Mutational analysis of a nanobody designed against a Haliscomenobacter DUF2493 protein

The target was a DUF2493 domain-containing protein from Haliscomenobacter, possibly a single domain of the full protein. The modelled site consisted mainly of loops rich in arginine, lysine and glycine, together with neighbouring helices.

Target sequence: MKLLITGSRRATAQDYAGLVAAIQKYAPQASEILHGGAMGADQLAEQYARAQGLPVTVIRPDYTQWPAKVAPLKRNHQLVALADGVIALYKGKRKGGTAYTARLAQDAGKLLVELHDSGEYTPGEQLSMPI

Starting nanobody (VHH) sequence: QVQLVESGGGSVQAGGSLRLSCAASGYTDDDYAMAWFRQAPGKGDERVAVIFTKSGNTNYADSVKGRFTISQDNAKNTVYLQMNSLKPEDTALYYCASADLDDNGGYYSNWGQGTQVTVSS

Predicted starting complex, target first:
């Protein structure tokens, strides 16, 4: 199972245990970690992969191929397309590129786990995208 | 609502200097990222520099390292791009963007309109 870990750049070491618990509960068969190559949640994803001896695929925005406003969203599409499941880690409001990525996973019928402040996000809240 | 306003663009001869400003308003916290992007005629976008306003950490595109410096004035919520040793290749529309760090990497939620920089040989 290829697991995409995405989320806030504000995520810290204090969020790691909650991330590990969510992986063990919802994606124990994870065999490859995908992430966006940023700080925060992406660093925790890298840390988990190293601790488990799992391969990692990193995709960063390509500003040479796409306009700057679009490139991060195209990167998120690429990651979700490769993933079998997604864990999204929020540190604030459920919005922006993380929420967009979660919506892509939901629309594709893929595993989606949403975490907030080291806990699970409350189901049923409507996704919103900044315009 | 967050608004970004650029200033300081203009024309200069090669070897000259300019300082761009990006003033942010409407932020409710002091921990965000500000970046300068540029778009030259017939080319894609380039992220020139980024600053994380709380830590002060910076990163630069290779094309501008040693010539451009990003800095901030936290009291004014303003970020600067000092551009030294300008080359004709630096001619572009320069625009700033800001990111809420609650979001994932590379995503910028607010964008300025841009300021033109023209470097003549």
């Amino acid at each position: 199972m290829k697991l995409l870990i995405t989320g806030s750049r504000r995520a810290t070491a204090q969020d790691y245990a909650g991330l590990v618990a969510a992986i063990q509960k919802y994606a124990p068969q994870a065999s490859e970690i995908l992430h966006g190559g940023a700080m925060g949640a992406d660093q925790l994803a890298e840390q988990y992969a190293r601790a488990q001896g799992l391969p990692v695929t990193v995709i960063r925005p390509d500003y040479t191929q796409w306009p700057a406003k679009v490139a991060p969203l195209k990167r998120n599409h690429q990651l979700v397309a490769l993933a079998d499941g997604v864990i999204a880690l929020y540190k604030g409001k459920r919005k922006g590129g993380t929420a967009y990525t979660a919506r892509l996973a939901q629309d594709a019928g893929k595993l989606l786990v949403e975490l907030h402040d080291s806990g699970e996000y409350t189901p049923g809240e409507q996704l919103s995208m900044p315009i | 609502q967050v608004q970004l306003v650029e200033s300081g663009g203009g024309s200069v001869q090669a070897g000259g200097s300019l300082r761009l400003s990006c003033a942010a308003s409407g932020y409710t916290d002091d921990d965000y990222a500000m970046a300068w992007f540029r778009q030259a005629p017939g080319k894609g976008d380039e992220r020139v520099a980024v600053i994380f306003t709380k830590s002060g950490n910076t990163n630069y595109a290779d094309s501008v390292k040693g010539r451009f410096t990003i800095s901030q004035d936290n009291a004014k919520n303003t970020v600067y791009l000092q551009m030294n040793s300008l080359k004709p290749e630096d001619t572009a529309l320069y625009y700033c963007a800001s990111a809420d760090l609650d979001d994932n990497g590379g995503y910028y939620s607010n964008w300025g309109q841009g300021t033109q920089v023209t470097v003549s040989s």

However plausible they appear, all structures and binding effects described here were computed, not measured. Residues are numbered sequentially along each chain, not by an antibody scheme.

In the starting model, the binder's CDR3 ran along target Ser8, Arg9 and Arg10 and reached the segment from Lys95 to Thr98. Aspartates in CDR1 paired with target Arg10, while framework residues rested against target Tyr63, Ala68 and Lys69. Each variant was made from, and compared with, the best design so far, called the template.

The first variant carried p.Phe52Met in CDR2 and was expected, if tested, to come out level with the template. Both phenylalanine and methionine lay against target Met39, suggesting that this hydrophobic contact did not require an aromatic ring. Phe52 was retained.

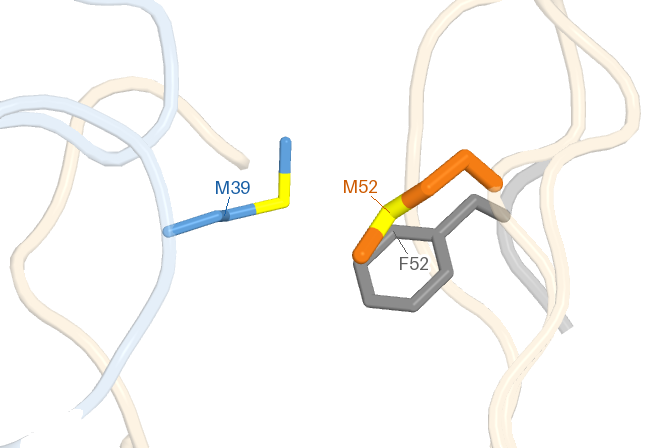
The p.Phe52Met mutation beside target Met39, with the old side chain in gray, the new one in orange and target residues in blue. The close-ups each come from a single predicted structure, whose polar contacts are dashed; the text follows the consensus of the predictions, so the two can differ.

Checked in silico, the CDR3 pair p.Asp102Trp and p.Asp103Leu looked like a severe downgrade. In the template, Asp102 formed a salt bridge with target Arg10, and Asp103 hydrogen-bonded to the backbone of target Gly97 and Thr98. The variant could not be placed reliably, so its contacts were unknown. Bulky hydrophobic groups probably suited this basic, polar surface poorly, but neither mutation could be blamed individually, and neither was kept.

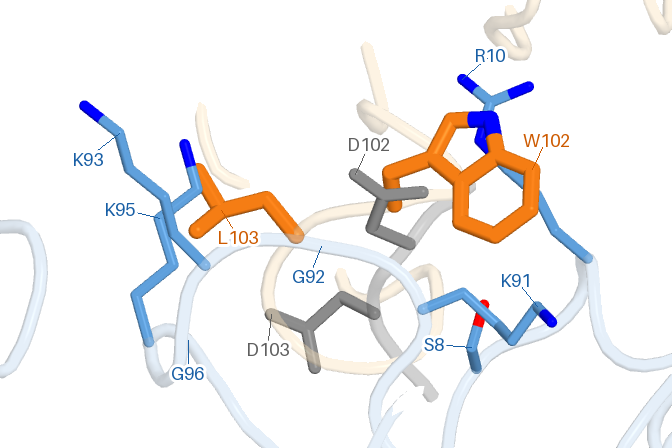
The p.Asp102Trp and p.Asp103Leu variant laid onto the template's pose, with target Ser8, Arg10, Lys91, Lys95 and Gly96.

The binder was next modified in CDR3 through p.Leu101Pro and p.Gly106Asp, and its predicted affinity rose. Gly106 had offered only a backbone hydrogen bond to target Tyr63, whereas Asp106 sat against target Pro61 and formed a salt bridge with Arg75. Pro101 still contacted target Ser8 and Arg10, but gave up leucine's backbone pairing with Arg9 and Arg10 and its packing against Arg9 and Met39. Among other shifts, binder Asp31 gained a salt bridge with target Arg9. The new charge pairs may have outweighed the losses, although this variant did not separate the mutations. It became the template.

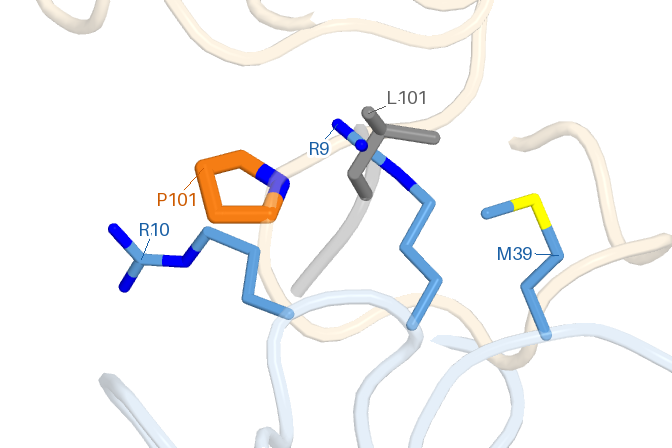
The p.Leu101Pro mutation with target Arg9, Arg10 and Met39.

A variant with p.Pro101Met was predicted to come out ahead of this new template. Methionine restored packing against target Arg9 and Met39 and backbone pairing with Arg10, although binder Asp31 lost its bridge to Arg9. A flexible hydrophobic side chain and a free backbone amide, which proline lacks, probably fitted this target loop better. Met101 was carried forward.

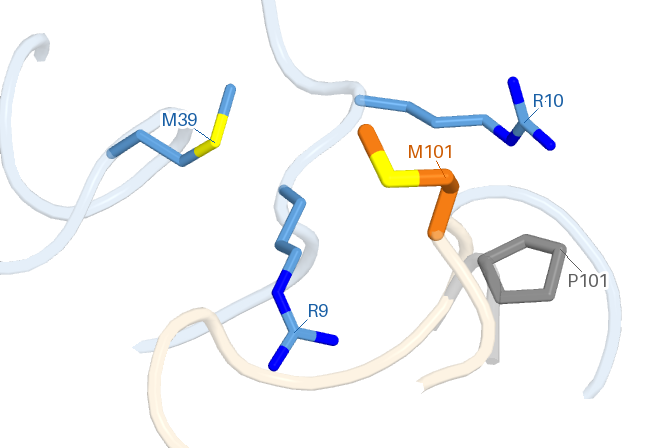
The p.Pro101Met mutation with target Arg9, Arg10 and Met39.

On computational evaluation, p.Asp100Leu with p.Asp102Ser appeared to be a large step down. Both positions kept their backbone hydrogen bonds, but the salt bridges from Asp100 to target Lys95 and from Asp102 to target Arg10 disappeared, as did packing against target Lys91. A bridge gained between binder Asp29 and Arg10 evidently did not compensate. The loss of negative charge was the likely cause, with each position's share unresolved, and both aspartates stayed.

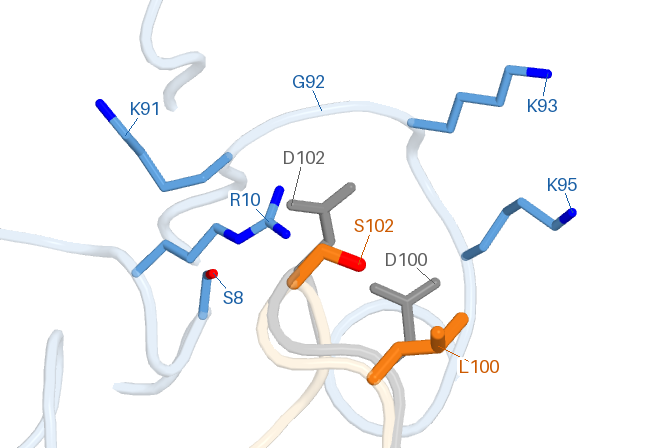
The p.Asp100Leu and p.Asp102Ser mutations near target Ser8, Arg10, Lys91 and Lys95.

When CDR3 was altered through p.Asn104Ser and p.Gly105Pro, modelled affinity fell. The shorter Ser104 lost asparagine's hydrogen bond to target Thr6 and its contact with Gly97. Pro105 pressed against target Arg9, Ala38 and Met39 but lacked glycine's backbone hydrogen bond to Arg9. Reduced reach at 104, a stiffer loop at 105, or both could have been responsible. The template was unchanged.

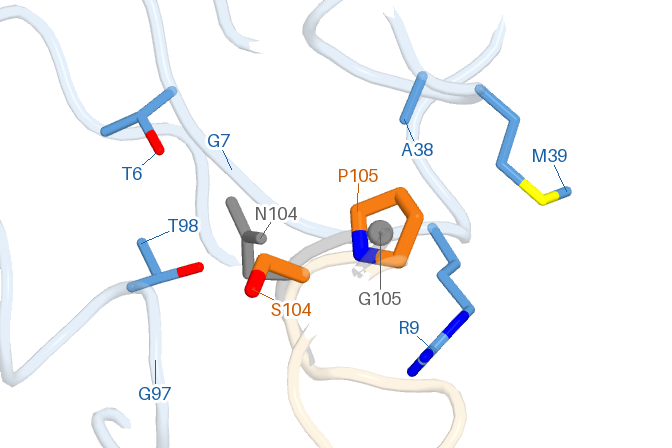
The p.Asn104Ser and p.Gly105Pro mutations near target Thr6, Arg9, Ala38, Met39 and Gly97.

If put to the test, p.Asn104Met was expected to outperform the template. Methionine gave up the hydrogen bond to target Thr6, but extended the packing from target Gly97 to Asn76 and Thr98 while preserving the backbone bond to Arg9. Binder Asp106 also gained contact with target Ala38. Filling the space beside these helical residues seemed to be worth more than the polar contact, and Met104 joined the template.

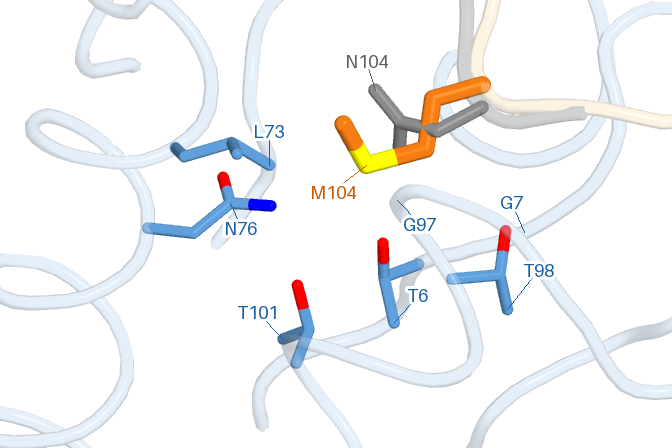
The p.Asn104Met mutation among target Thr6, Leu73, Asn76, Gly97, Thr98 and Thr101.

An in silico check of p.Met104Ala pointed to a downgrade. Alanine kept the backbone bond to target Arg9 and the contact with Gly97, but could not reach Asn76 or Thr98. Binder Asp103 also lost its bond to the Thr98 backbone. This supported a role for side-chain length at 104, and methionine was retained.

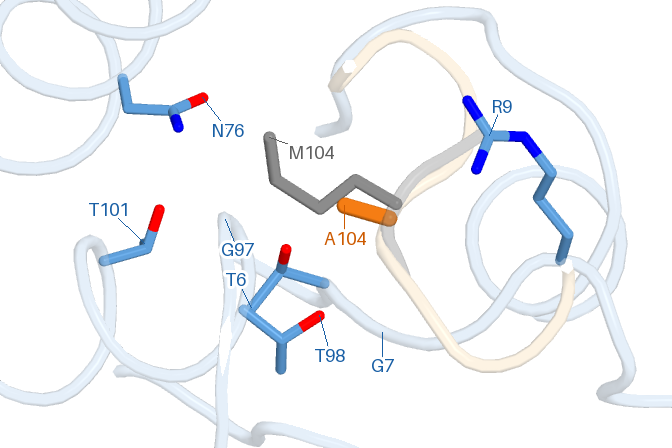
The p.Met104Ala mutation with target Arg9, Asn76, Gly97 and Thr98.

Modifying the binder through p.Asp103Asn made its predicted affinity fall sharply. The contacts changed little: Asn103 still paired with the backbone of target Arg9, lay against Gly96 and bonded to Gly97, losing only the bond to the Thr98 backbone. Charge offered a likelier explanation than that bond alone. Target Gly97 and Thr98 lay at the start of a helix, where exposed backbone amides generally favor a carboxylate over a neutral amide. Asp103 was kept.

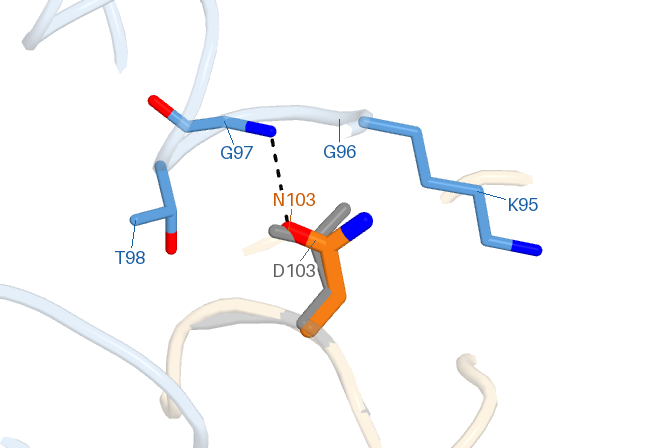
The p.Asp103Asn mutation beside target Lys95, Gly96, Gly97 and Thr98.

A variant combining p.Asp103Asn and p.Asp106Asn was predicted to finish far behind the template. It neutralized both the carboxylate at the target helix and the one paired with target Arg75, and no dependable binding arrangement emerged. Because p.Asp103Asn was already very damaging alone, the result said little about position 106. The variant was discarded.

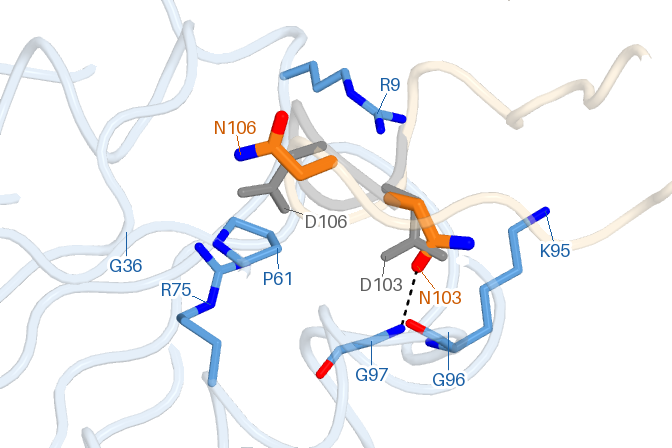
The p.Asp103Asn and p.Asp106Asn mutations with target Arg9, Pro61, Arg75, Lys95 and Gly97.

Examined computationally, the reversion p.Asp106Gly looked like a major downgrade. The salt bridge with target Arg75 and the packing against Ala38 and Pro61 were lost, and glycine only grazed the surrounding surface. Backbone bonds shifted nearby, with binder Gly105 moving from target Arg9 to Arg75. This variant isolated the value of Asp106, which was retained, and suggested that it had driven the earlier gain made alongside p.Leu101Pro.

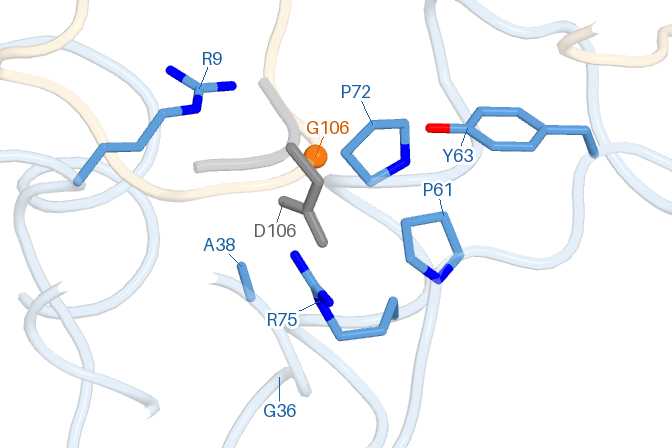
The p.Asp106Gly mutation with target Arg9, Ala38, Pro61, Tyr63, Pro72 and Arg75.

With CDR3 changed through p.Tyr107Leu, computed affinity held steady. Leucine kept the backbone bond to target Arg9 and the packing against Leu73, and touched Pro72 in place of Gly97. Binder Asp106 also gained contact with Pro72, while Asp103 lost its bond to target Thr98 and Met104 its contact with target Asn76. These changes apparently balanced, implying that an aliphatic group could serve on this hydrophobic patch. Tyr107 remained in the template.

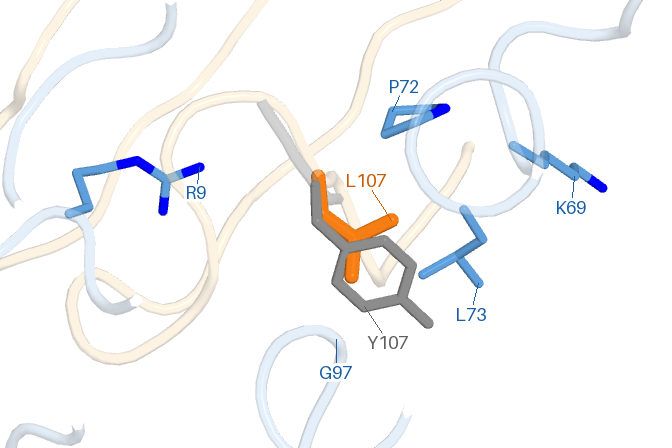
The p.Tyr107Leu mutation with target Arg9, Lys69, Pro72, Leu73 and Gly97.

The p.Met104Thr variant was expected to trail the template if tested. Threonine preserved the backbone bond to target Arg9 but none of methionine's packing against Asn76, Gly97 and Thr98. Like alanine, this branched residue was probably too short to fill the space, and it was not adopted.

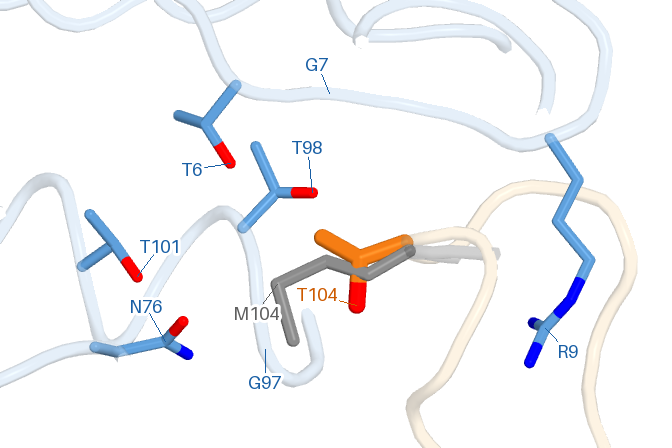
The p.Met104Thr mutation with target Arg9, Asn76, Gly97 and Thr98.

In silico, p.Asp106Val appeared to be a severe setback. Aspartate had rested on target Ala38 and Pro61 while pairing with Arg75, but the valine variant yielded no trustworthy pose for comparison. Together with the glycine result, this suggested that the position needed its negative charge and that nonpolar bulk was no substitute. Asp106 stayed.

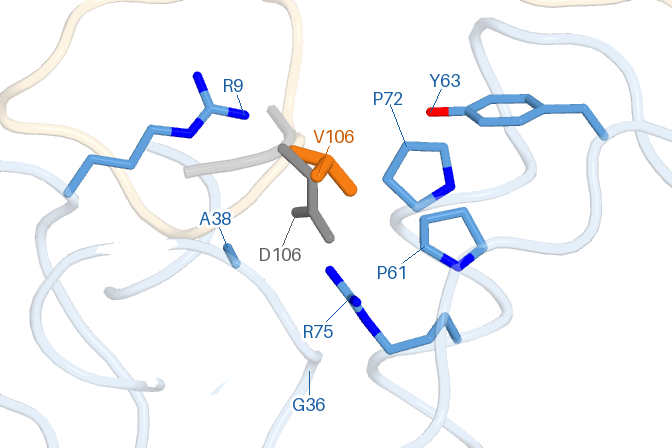
The p.Asp106Val mutation with target Ala38, Pro61, Tyr63, Pro72 and Arg75.

The binder was then modified through p.Asp103Glu, and its predicted affinity was essentially unchanged. Glutamate kept the backbone pairing with target Arg9 and the bond to Gly97, but lost the Gly96 contact and the Thr98 bond. The bridge from binder Asp100 to target Lys95 also disappeared. Since glutamate and asparagine both lacked the Thr98 bond and only asparagine fared badly, charge appeared to be the main requirement at 103. With no gain from the change, aspartate was retained.

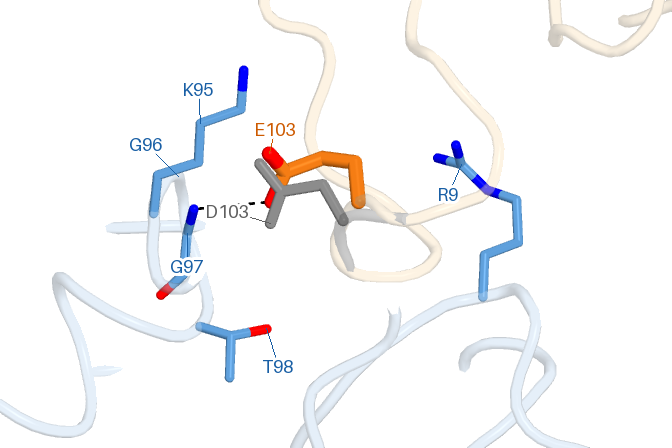
The p.Asp103Glu mutation with target Arg9, Lys95, Gly96, Gly97 and Thr98.

A variant carrying p.Asp31Arg in CDR1 and p.Asp100Gly in CDR3 was predicted to come out far behind the template. Asp31 had formed a salt bridge with target Arg10, whereas Arg31 made no lasting contact. Gly100 lost the bridge to target Lys95 and the backbone bond to Arg9, which it now only brushed. New contacts elsewhere, including binder Tyr32 against Arg9, did not make up the difference. Charge repulsion and a looser CDR3 were plausible causes that could not be separated, and neither mutation was kept.

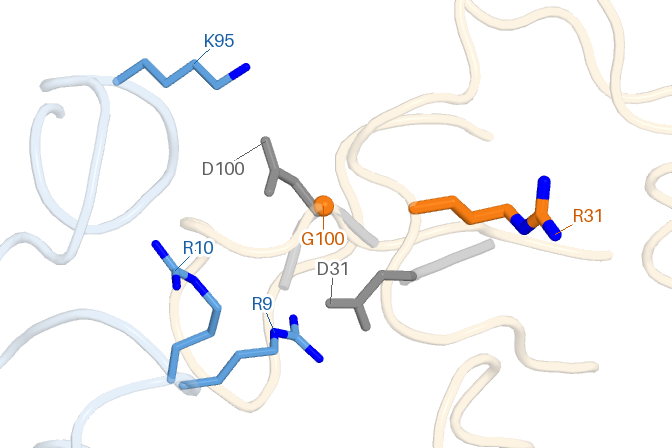
The p.Asp31Arg and p.Asp100Gly mutations with target Arg9, Arg10 and Lys95.

The best design overall differed from the start by p.Leu101Met, p.Asn104Met and p.Gly106Asp, all in CDR3. It was predicted to bind far better than the starting nanobody, although confidence in its modelled interface was only moderate.

Final sequence: QVQLVESGGGSVQAGGSLRLSCAASGYTDDDYAMAWFRQAPGKGDERVAVIFTKSGNTNYADSVKGRFTISQDNAKNTVYLQMNSLKPEDTALYYCASADMDDMGDYYSNWGQGTQVTVSS

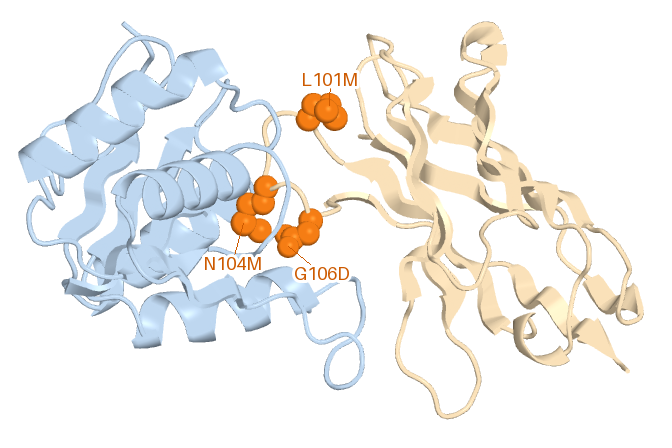
The whole final complex, with the target in pale blue, the binder in pale orange and the side chains that differ from the start as orange spheres.

Taken together, the predictions favored an acidic CDR3 whose backbone hydrogen-bonded along target Ser8 to Arg10. The clearest preferences were for a carboxylate at binder position 103, either aspartate or glutamate, facing the helix that begins at target Gly97, and for aspartate at 106, facing target Arg75. Binder Asp31, Asp100 and Asp102, which paired with target Arg10 or Lys95, also appeared worth keeping, although each was changed only alongside another mutation.

Between these charges, the models favored long, flexible hydrophobic side chains. Methionine at 104 reached target Asn76 and Thr98, and methionine at 101, lying against target Arg9 and Arg10, outperformed proline but was never compared directly with leucine. Binder positions 52 and 107 each tolerated a non-aromatic hydrophobic replacement, and the framework contacts around target Ala68 were not varied. The predictions argued against short side chains at 104 and, most strongly, against replacing the interface carboxylates with neutral, hydrophobic or basic residues.